Antibody variants against a MoaF-like protein

The target is a MoaF-like domain-containing protein from Alphaproteobacteria, possibly just one domain of it. The site spans strands and loops that mix charged, polar and hydrophobic side chains.

Target sequence: MSTETSFPFAGRTFEVDYGDLVATNAYAADKNSLTYEITGGPPKGATATVAFEWKELDGGNFVISWQEADGSTVVHVDNFEKGLSLSFFTTPKSDFYRLSGTLRALAVRK

Starting antibody Fv: VH: QVQLVQSGAEVKKPGSSVKVSCKASGGNFDDGFFHWVRQAPGQGLEWIGRIRIDLDTTNYNQKFKGRATITADKSTSTAYMELSSLRSEDTAVYYCARKNLGDDNNVEYWGQGTLVTVSS VL: QIQLTQSPSSLSASVGDRVTITCSASSSVFFLYWYQQKPGKAPKAWIYYGDNLGSGVPSRFSGSGSGTDYTLTISSLQPEDFATYYCQQGQGQTRTFGGGTKVEIK

Computed backbone of the complex, before any changes:
Amino acid sequence: MSTETSFPFAGRTFEVDYGDLVATNAYAADKNSLTYEITGGPPKGATATVAFEWKELDGGNFVISWQEADGSTVVHVDNFEKGLSLSFFTTPKSDFYRLSGTLRALAVRK
Amino acid sequence: QVQLVQSGAEVKKPGSSVKVSCKASGGNFDDGFFHWVRQAPGQGLEWIGRIRIDLDTTNYNQKFKGRATITADKSTSTAYMELSSLRSEDTAVYYCARKNLGDDNNVEYWGQGTLVTVSS
Amino acid sequence: QIQLTQSPSSLSASVGDRVTITCSASSSVFFLYWYQQKPGKAPKAWIYYGDNLGSGVPSRFSGSGSGTDYTLTISSLQPEDFATYYCQQGQGQTRTFGGGTKVEIK
Repeated sequence: MSTETSFPFAGRTFEVDYGDLVATNAYAADKNSLTYEITGGPPKGATATVAFEWKELDGGNFVISWQEADGSTVVHVDNFEKGLSLSFFTTPKSDFYRLSGTLRALAVRK
Repeated sequence: QVQLVQSGAEVKKPGSSVKVSCKASGGNFDDGFFHWVRQAPGQGLEWIGRIRIDLDTTNYNQKFKGRATITADKSTSTAYMELSSLRSEDTAVYYCARKNLGDDNNVEYWGQGTLVTVSS
Repeated sequence: QIQLTQSPSSLSASVGDRVTITCSASSSVFFLYWYQQKPGKAPKAWIYYGDNLGSGVPSRFSGSGSGTDYTLTISSLQPEDFATYYCQQGQGQTRTFGGGTKVEIK
């Protein structure tokens, strides 16, 4: 049996609101990469494109993970239907941060 | 540049409610957050809650959940905080603070404060 | 919810002294802020994200730390620096303040 599963939210953009950090996550349409932009918090306007891996869990929860160019690791647990997001972020210096907040779909802009 | 002007001082009896207003001028009212913070006489700062204006969503300090209600009126550029079932321990200066979504700073603009006195 | 413990609760110092104030968090925070408050005035955002000075804040102020332990330092205390300093965390959609540190003239 052969199946191919694409990321269900490919081509879409979401906002995550962790309070003092607000960002957009734009998922590529044709590959497992996302481009994020910090829209509130430090530093505003910072952006990066990362390759991510994902797995869907029960209840519509998606584990989405990537590594930053500087070696930082990021793991999200996102529920796109319920609008909930957790972010687990470890720096190269082993500082470990837990963020919780909301996510919402954004309209596509051309 | 944002300016915040709060409503005047109030004297209340225990068991009543108070609603403090915070009128904003400058900036884009819809694009940001209002926080409410209080300070009892001689005491530290205590966060009450926030509202995100564009989404009309709120988050509260658990201590005030059920008693505090934070709202905003986009047509008058005014945020409100209502505190019910007042007690003498609620005597404090109440501050509103504004963080614009597009700014790097979290609570850069503050109102002048509103003294609420609860006395029996 | 994350607790912030400031130390000391108060201190007396002379103009020109180096002053250090600490803030300890019950779990790691990234969004750690410092506020300055003078009597009868609203607080002012002073240092954000641990070590970034707010607009108009004199360079004698510095912030340092990461994770659970943060420090505000005044390298050479000036008369206008006598105030109460609060740390605050903004991790997630809720916030807490530390208890404050009052800096008094000796």

All structures and binding effects here are computed, and none is measured. Numbering runs sequentially along each chain. Antibody residues are marked heavy or light, and unmarked residues belong to the target. Each mutant is built on and compared with the reference, the best design so far.

Q: Light Phe30, in CDR-L1, rests against Pro42 and Tyr97. Does light F30L favour or disfavour binding?

A: It is predicted to favour binding and becomes the reference. Leucine keeps Tyr97 and trades Pro42 for Leu21, which may seat it better on this hydrophobic patch. Asp20 gains a backbone hydrogen bond with light Gly90 but loses its salt bridge to light Arg95.

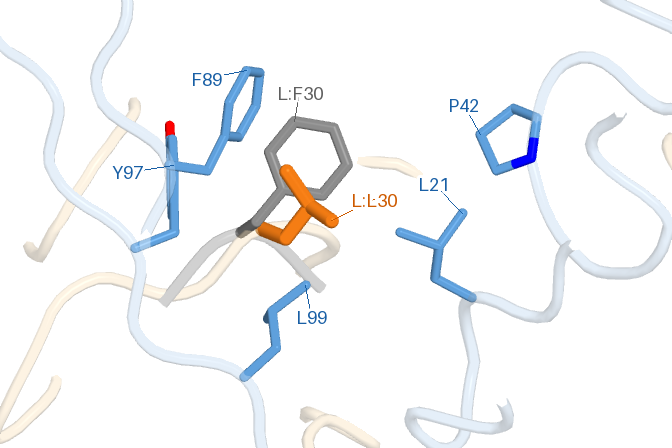
Light F30L near Leu21, Pro42 and Tyr97, with the old side chain gray, the new one orange and target residues blue. In every panel, a dashed line is a polar contact in that particular model; only those that persist from model to model count as bonds in the text.

Q: Light Phe31 touches Asp20, Leu21 and Pro42. Is the antibody a worse binder after light F31M?

A: No, predicted binding is about the same, and the reference stays. Methionine reaches the same residues, suggesting that a flexible hydrophobic chain can stand in for the ring.

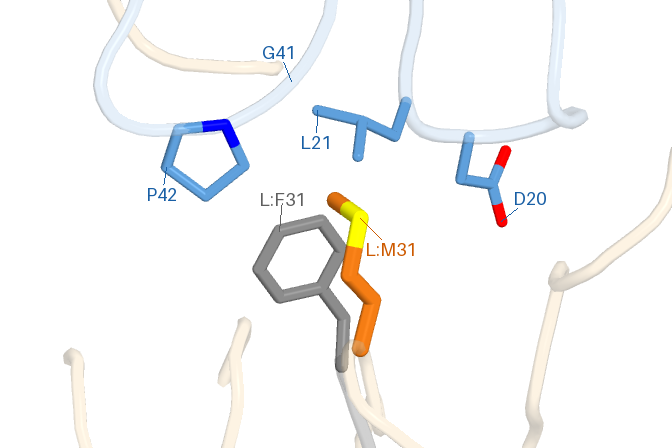
Light F31M beside Asp20, Leu21 and Pro42.

Q: Light Leu30 contacts Leu21 and Tyr97, and light Gly92 shares a backbone hydrogen bond with Tyr18. Is light L30Y with light G92N better, worse or equivalent?

A: Better, by prediction, and both mutations carry forward. The old contacts persist, while tyrosine adds Phe89, asparagine hydrogen-bonds to the Ser100 backbone, and light Arg95 regains its salt bridge. Either aromatic packing or the added polar bonds could explain the gain.

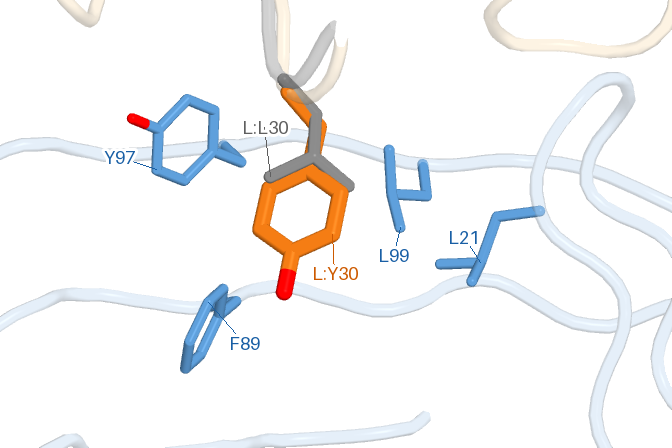
Light L30Y among Leu21, Phe89 and Tyr97.

Q: Heavy Leu101 lies against Val22, and light Arg95 pairs with Asp20. What is the binding consequence of heavy L101I with light R95Y?

A: Reduced binding is predicted, so neither is kept. Isoleucine leaves Val22 and only grazes Thr39. Tyrosine touches and hydrogen-bonds to Asp20 but cannot balance its charge. Losing the salt bridge is a plausible cost, as is the poorer packing.

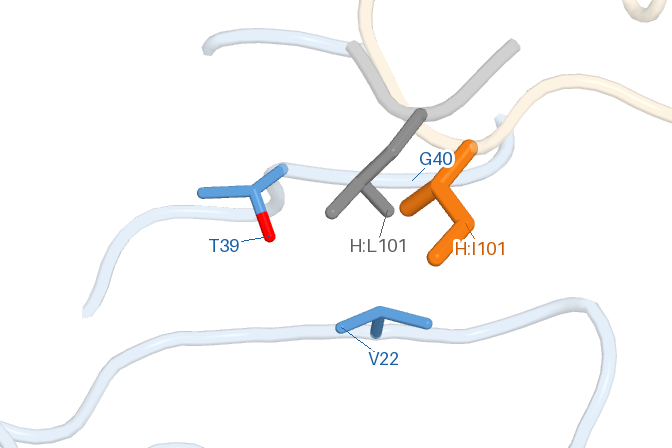
Heavy L101I near Val22, Thr39 and Gly40.

Q: In CDR-H2, heavy Ile53 has no lasting target contact and heavy Asp54 just brushes Arg104. Is heavy I53P with heavy D54S worth synthesizing for tighter binding?

A: Likely yes, since predicted binding improves, and this mutant becomes the reference. Neither new residue holds the target, so direct contacts do not explain the result. Proline may reshape the loop. Elsewhere, heavy Phe33 meets Val22 and the light Gly67 backbone bonds to Tyr97, although heavy Arg52 loses its salt bridge to Asp17.

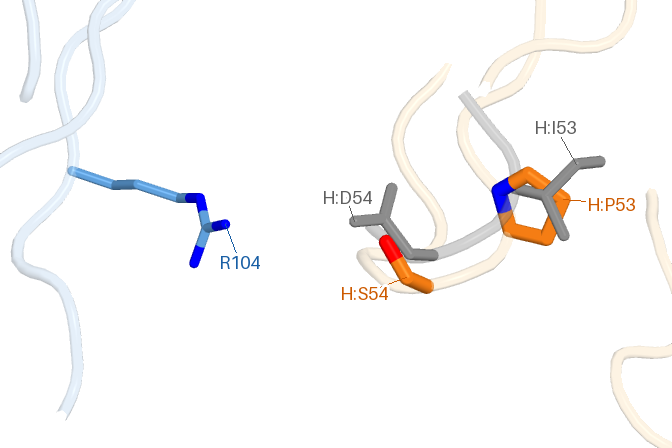
Heavy I53P and D54S with Arg104.

Q: Heavy Phe33 contacts Val22, and heavy Leu55 leans on Arg104. Does heavy F33S with heavy L55Q favour or disfavour binding?

A: The pair strongly disfavours predicted binding and is dropped. Glutamine still lies along Arg104, but the small, polar serine loses Val22, and light-chain hydrogen bonds rearrange. Lost hydrophobic contact is a likely cause, though neither mutation is tested alone.

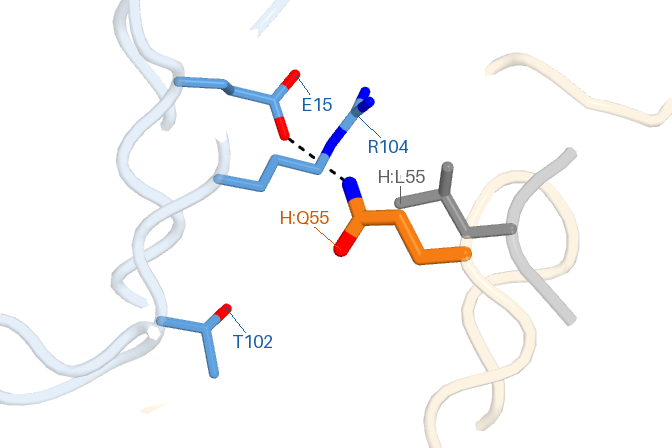
Heavy L55Q near Glu15, Thr102 and Arg104.

Q: Heavy Asn105, in CDR-H3, lies over Thr39 and Gly40 and hydrogen-bonds to the Thr39 backbone. Is binding worse after heavy N105H?

A: No, it is modelled as about the same, and the reference stands. Histidine extends the contact to Gly41 and bonds to that backbone instead, apparently an even exchange.

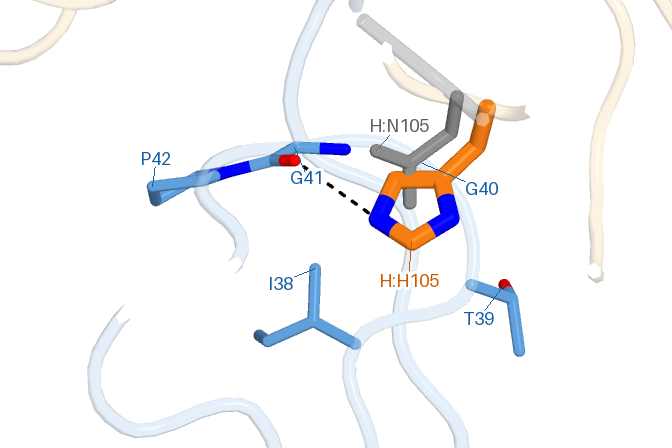
Heavy N105H alongside Thr39, Gly40 and Gly41.

Q: Light Ser28 hydrogen-bonds to the Phe96 backbone and touches Tyr97. Is light S28T better, worse or equivalent?

A: Equivalent in the prediction, so serine stays. Threonine retains a hydroxyl and both interactions, and its added packing against Phe96 seems to bring little.

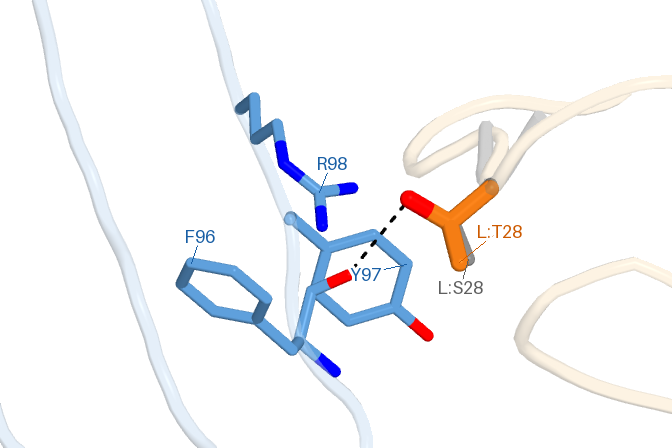
Light S28T beside Phe96, Tyr97 and Arg98.

Q: Heavy Asn100 makes no persistent target contact, while heavy Leu101 touches Val22. What does heavy N100G with heavy L101I do to binding?

A: Computed binding is essentially unaltered, and the reference holds. Glycine stays clear of the target, and isoleucine moves to Thr39. Tolerance of heavy L101I here points toward light R95Y as the cause of the earlier loss, although the backgrounds differ.

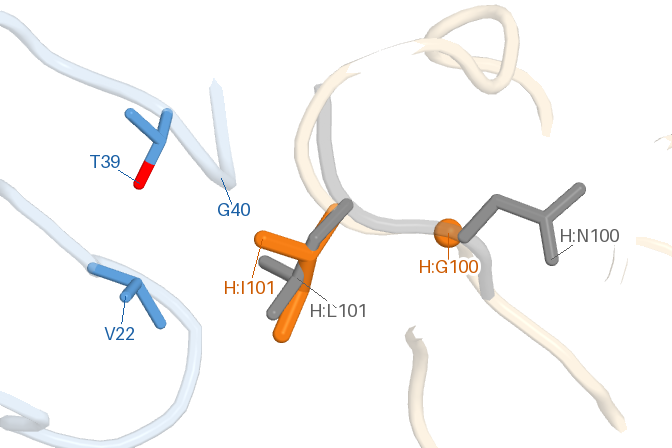
Heavy N100G and L101I with Val22, Thr39 and Gly40.

Q: Heavy Asn105 holds Thr39 and Gly40, and light Tyr30 meets Phe89 and Tyr97. Is heavy N105Y with light Y30L worth making for tighter binding?

A: Probably not, as predicted binding looks unchanged, and neither is kept. The new tyrosine gives up the Thr39 hydrogen bond to cover Gly41 and Pro42, while leucine contacts Leu21 and Tyr97. Light G92N may therefore have mattered in the earlier gain, or the present mutations may offset each other.

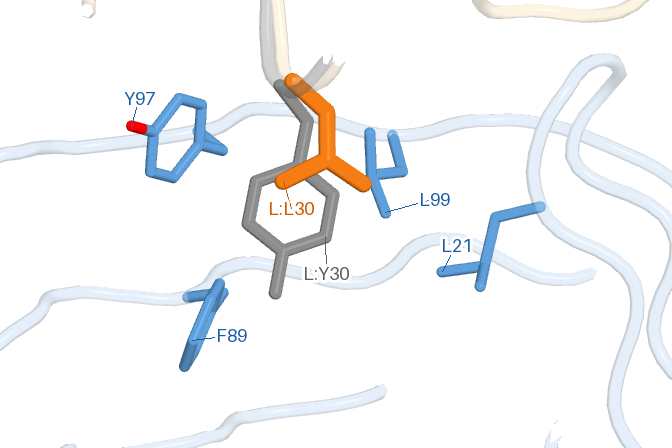
Light Y30L among Leu21, Phe89 and Tyr97.

Q: Heavy Asn105 bonds to Thr39, and heavy Asn106 skims Gly41 and Pro42. Does heavy N105Y with heavy N106Y favour or disfavour binding?

A: It is predicted to do neither, so the reference stays. Heavy Tyr105 again covers Gly41 and Pro42, perhaps compensating for lost hydrogen bonds to Thr39. Heavy Tyr106 finds no stable partner on the target.

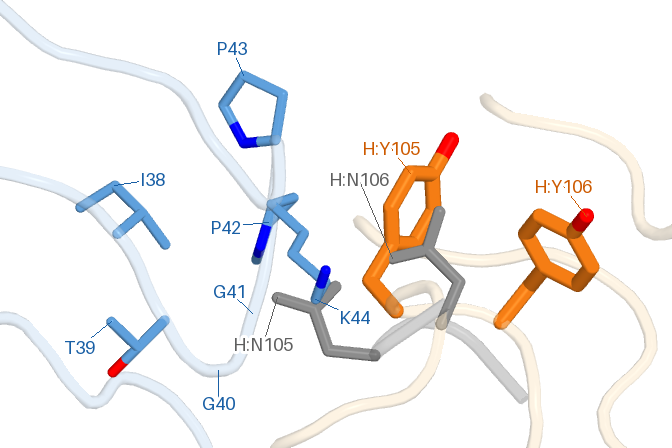
Heavy N105Y and N106Y by the target stretch from Ile38 to Lys44.

Q: Heavy Arg50 forms a salt bridge with Asp17, and light Val29 grazes Tyr97. Is binding worse after heavy R50N with light V29Y?

A: No, it is expected to be about the same, and neither carries forward. Asparagine loses Asp17, and tyrosine still only grazes Tyr97. This salt bridge may contribute little beyond the cost of taking its charges out of water.

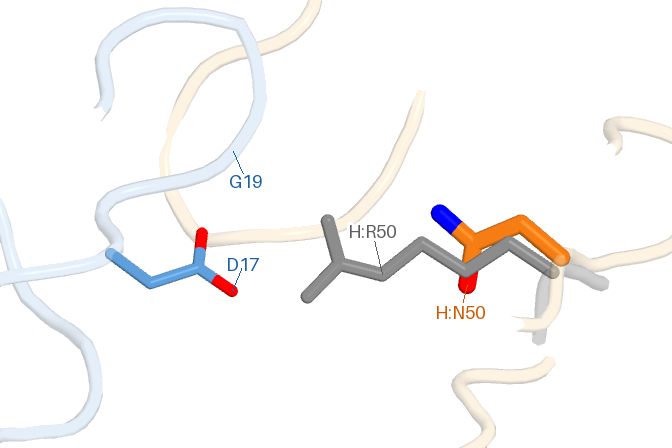
Heavy R50N near Asp17 and Gly19.

Q: Light Tyr49 covers Gly41, Pro42 and Pro43 and bonds to the Gly41 backbone, while heavy Asn106 brushes that loop. Is heavy N106G with light Y49N better, worse or equivalent?

A: Equivalent as modelled, leaving the reference in place. Glycine makes no lasting contact, and light Asn49 keeps only Pro42. Heavy Asn105 takes over bonding to Gly41, which may cushion the loss.

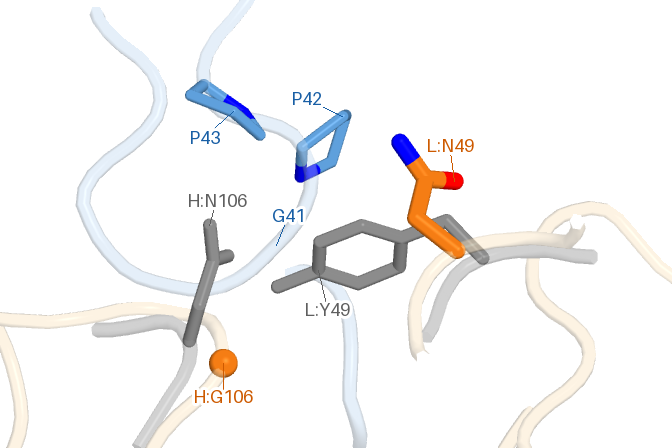
Light Y49N and heavy N106G with Gly41, Pro42 and Pro43.

Q: Light Tyr49 spans Gly41 to Pro43 in the reference. What is the binding consequence of light Y49T alone?

A: Predicted binding is essentially unaltered, and tyrosine stays. Threonine loses hold of the loop, and heavy Asn105 again picks up Gly41. The ring appears dispensable despite its broad contact.

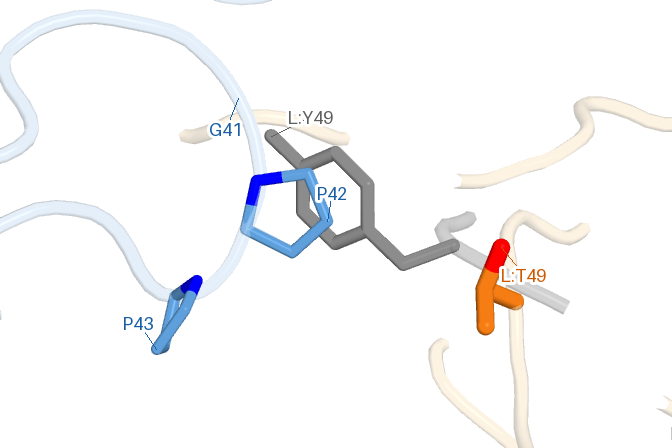
Light Y49T near Gly41, Pro42 and Pro43.

Q: Light Ser28 and light Gln91 hydrogen-bond to the backbones of Phe96 and Arg98 and touch Tyr97 and Leu99, respectively. Is light S28L with light Q91F worth synthesizing for tighter binding?

A: No, it is predicted to bind worse and is set aside. Leucine touches Phe96 and phenylalanine touches Leu99, but neither side chain can hydrogen-bond. This strand's exposed backbone probably prefers polar partners, though the cost cannot be assigned to either mutation.

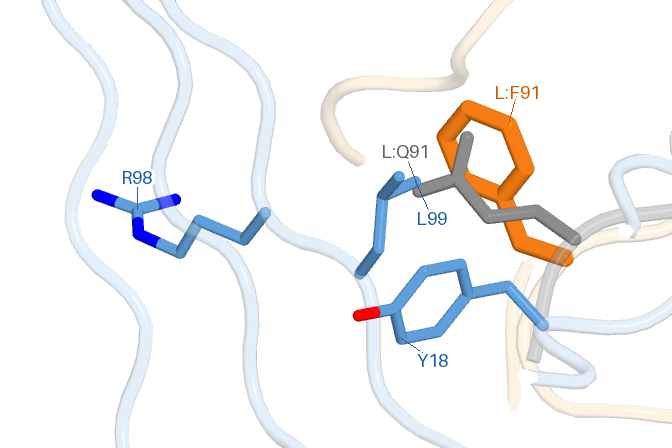
Light Q91F beside Tyr18, Arg98 and Leu99.

The best design combines heavy I53P and D54S with light F30Y and G92N. It is predicted to bind far better than the start, with a confidently modelled interface.

Final sequence: VH: QVQLVQSGAEVKKPGSSVKVSCKASGGNFDDGFFHWVRQAPGQGLEWIGRIRPSLDTTNYNQKFKGRATITADKSTSTAYMELSSLRSEDTAVYYCARKNLGDDNNVEYWGQGTLVTVSS VL: QIQLTQSPSSLSASVGDRVTITCSASSSVYFLYWYQQKPGKAPKAWIYYGDNLGSGVPSRFSGSGSGTDYTLTISSLQPEDFATYYCQQGQNQTRTFGGGTKVEIK

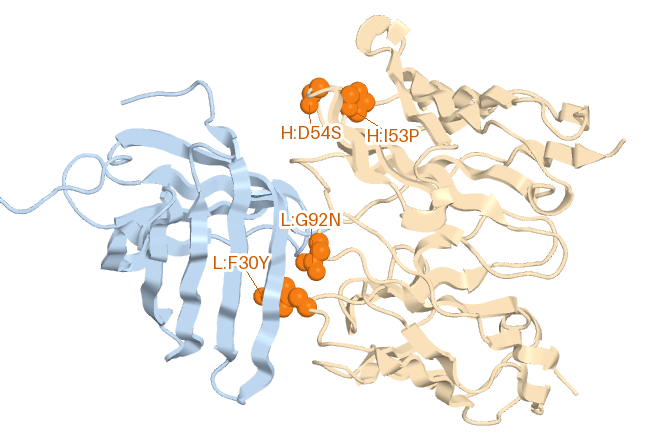
The whole final complex, with the target pale blue, the antibody pale orange and side chains that differ from the start as orange spheres.

The predictions favour a binder whose CDR-L3 meets the target's backbone with polar side chains: light Gln91 at Arg98, light Asn92 at Ser100 and the unvaried light Gln93 at Asp17. They also favour a positive light Arg95 opposite Asp20 and a small hydroxyl, serine or threonine, at light 28. Hydrophobic contact comes from tyrosine or leucine at light 30 against Tyr97, phenylalanine or methionine at light 31 against Leu21 and Pro42, heavy Phe33 against Val22, and heavy Leu55 along Arg104. Heavy Pro53 and Ser54 are favoured together, probably for an indirect effect.

Heavy 50, 105 and 106 and light 49 tolerate the replacements tried, without predicted gain. The changes to avoid, each seen as a pair, are making heavy 33 and 55 polar, making light 28 and 91 hydrophobic, and removing the charge at light 95 alongside heavy L101I.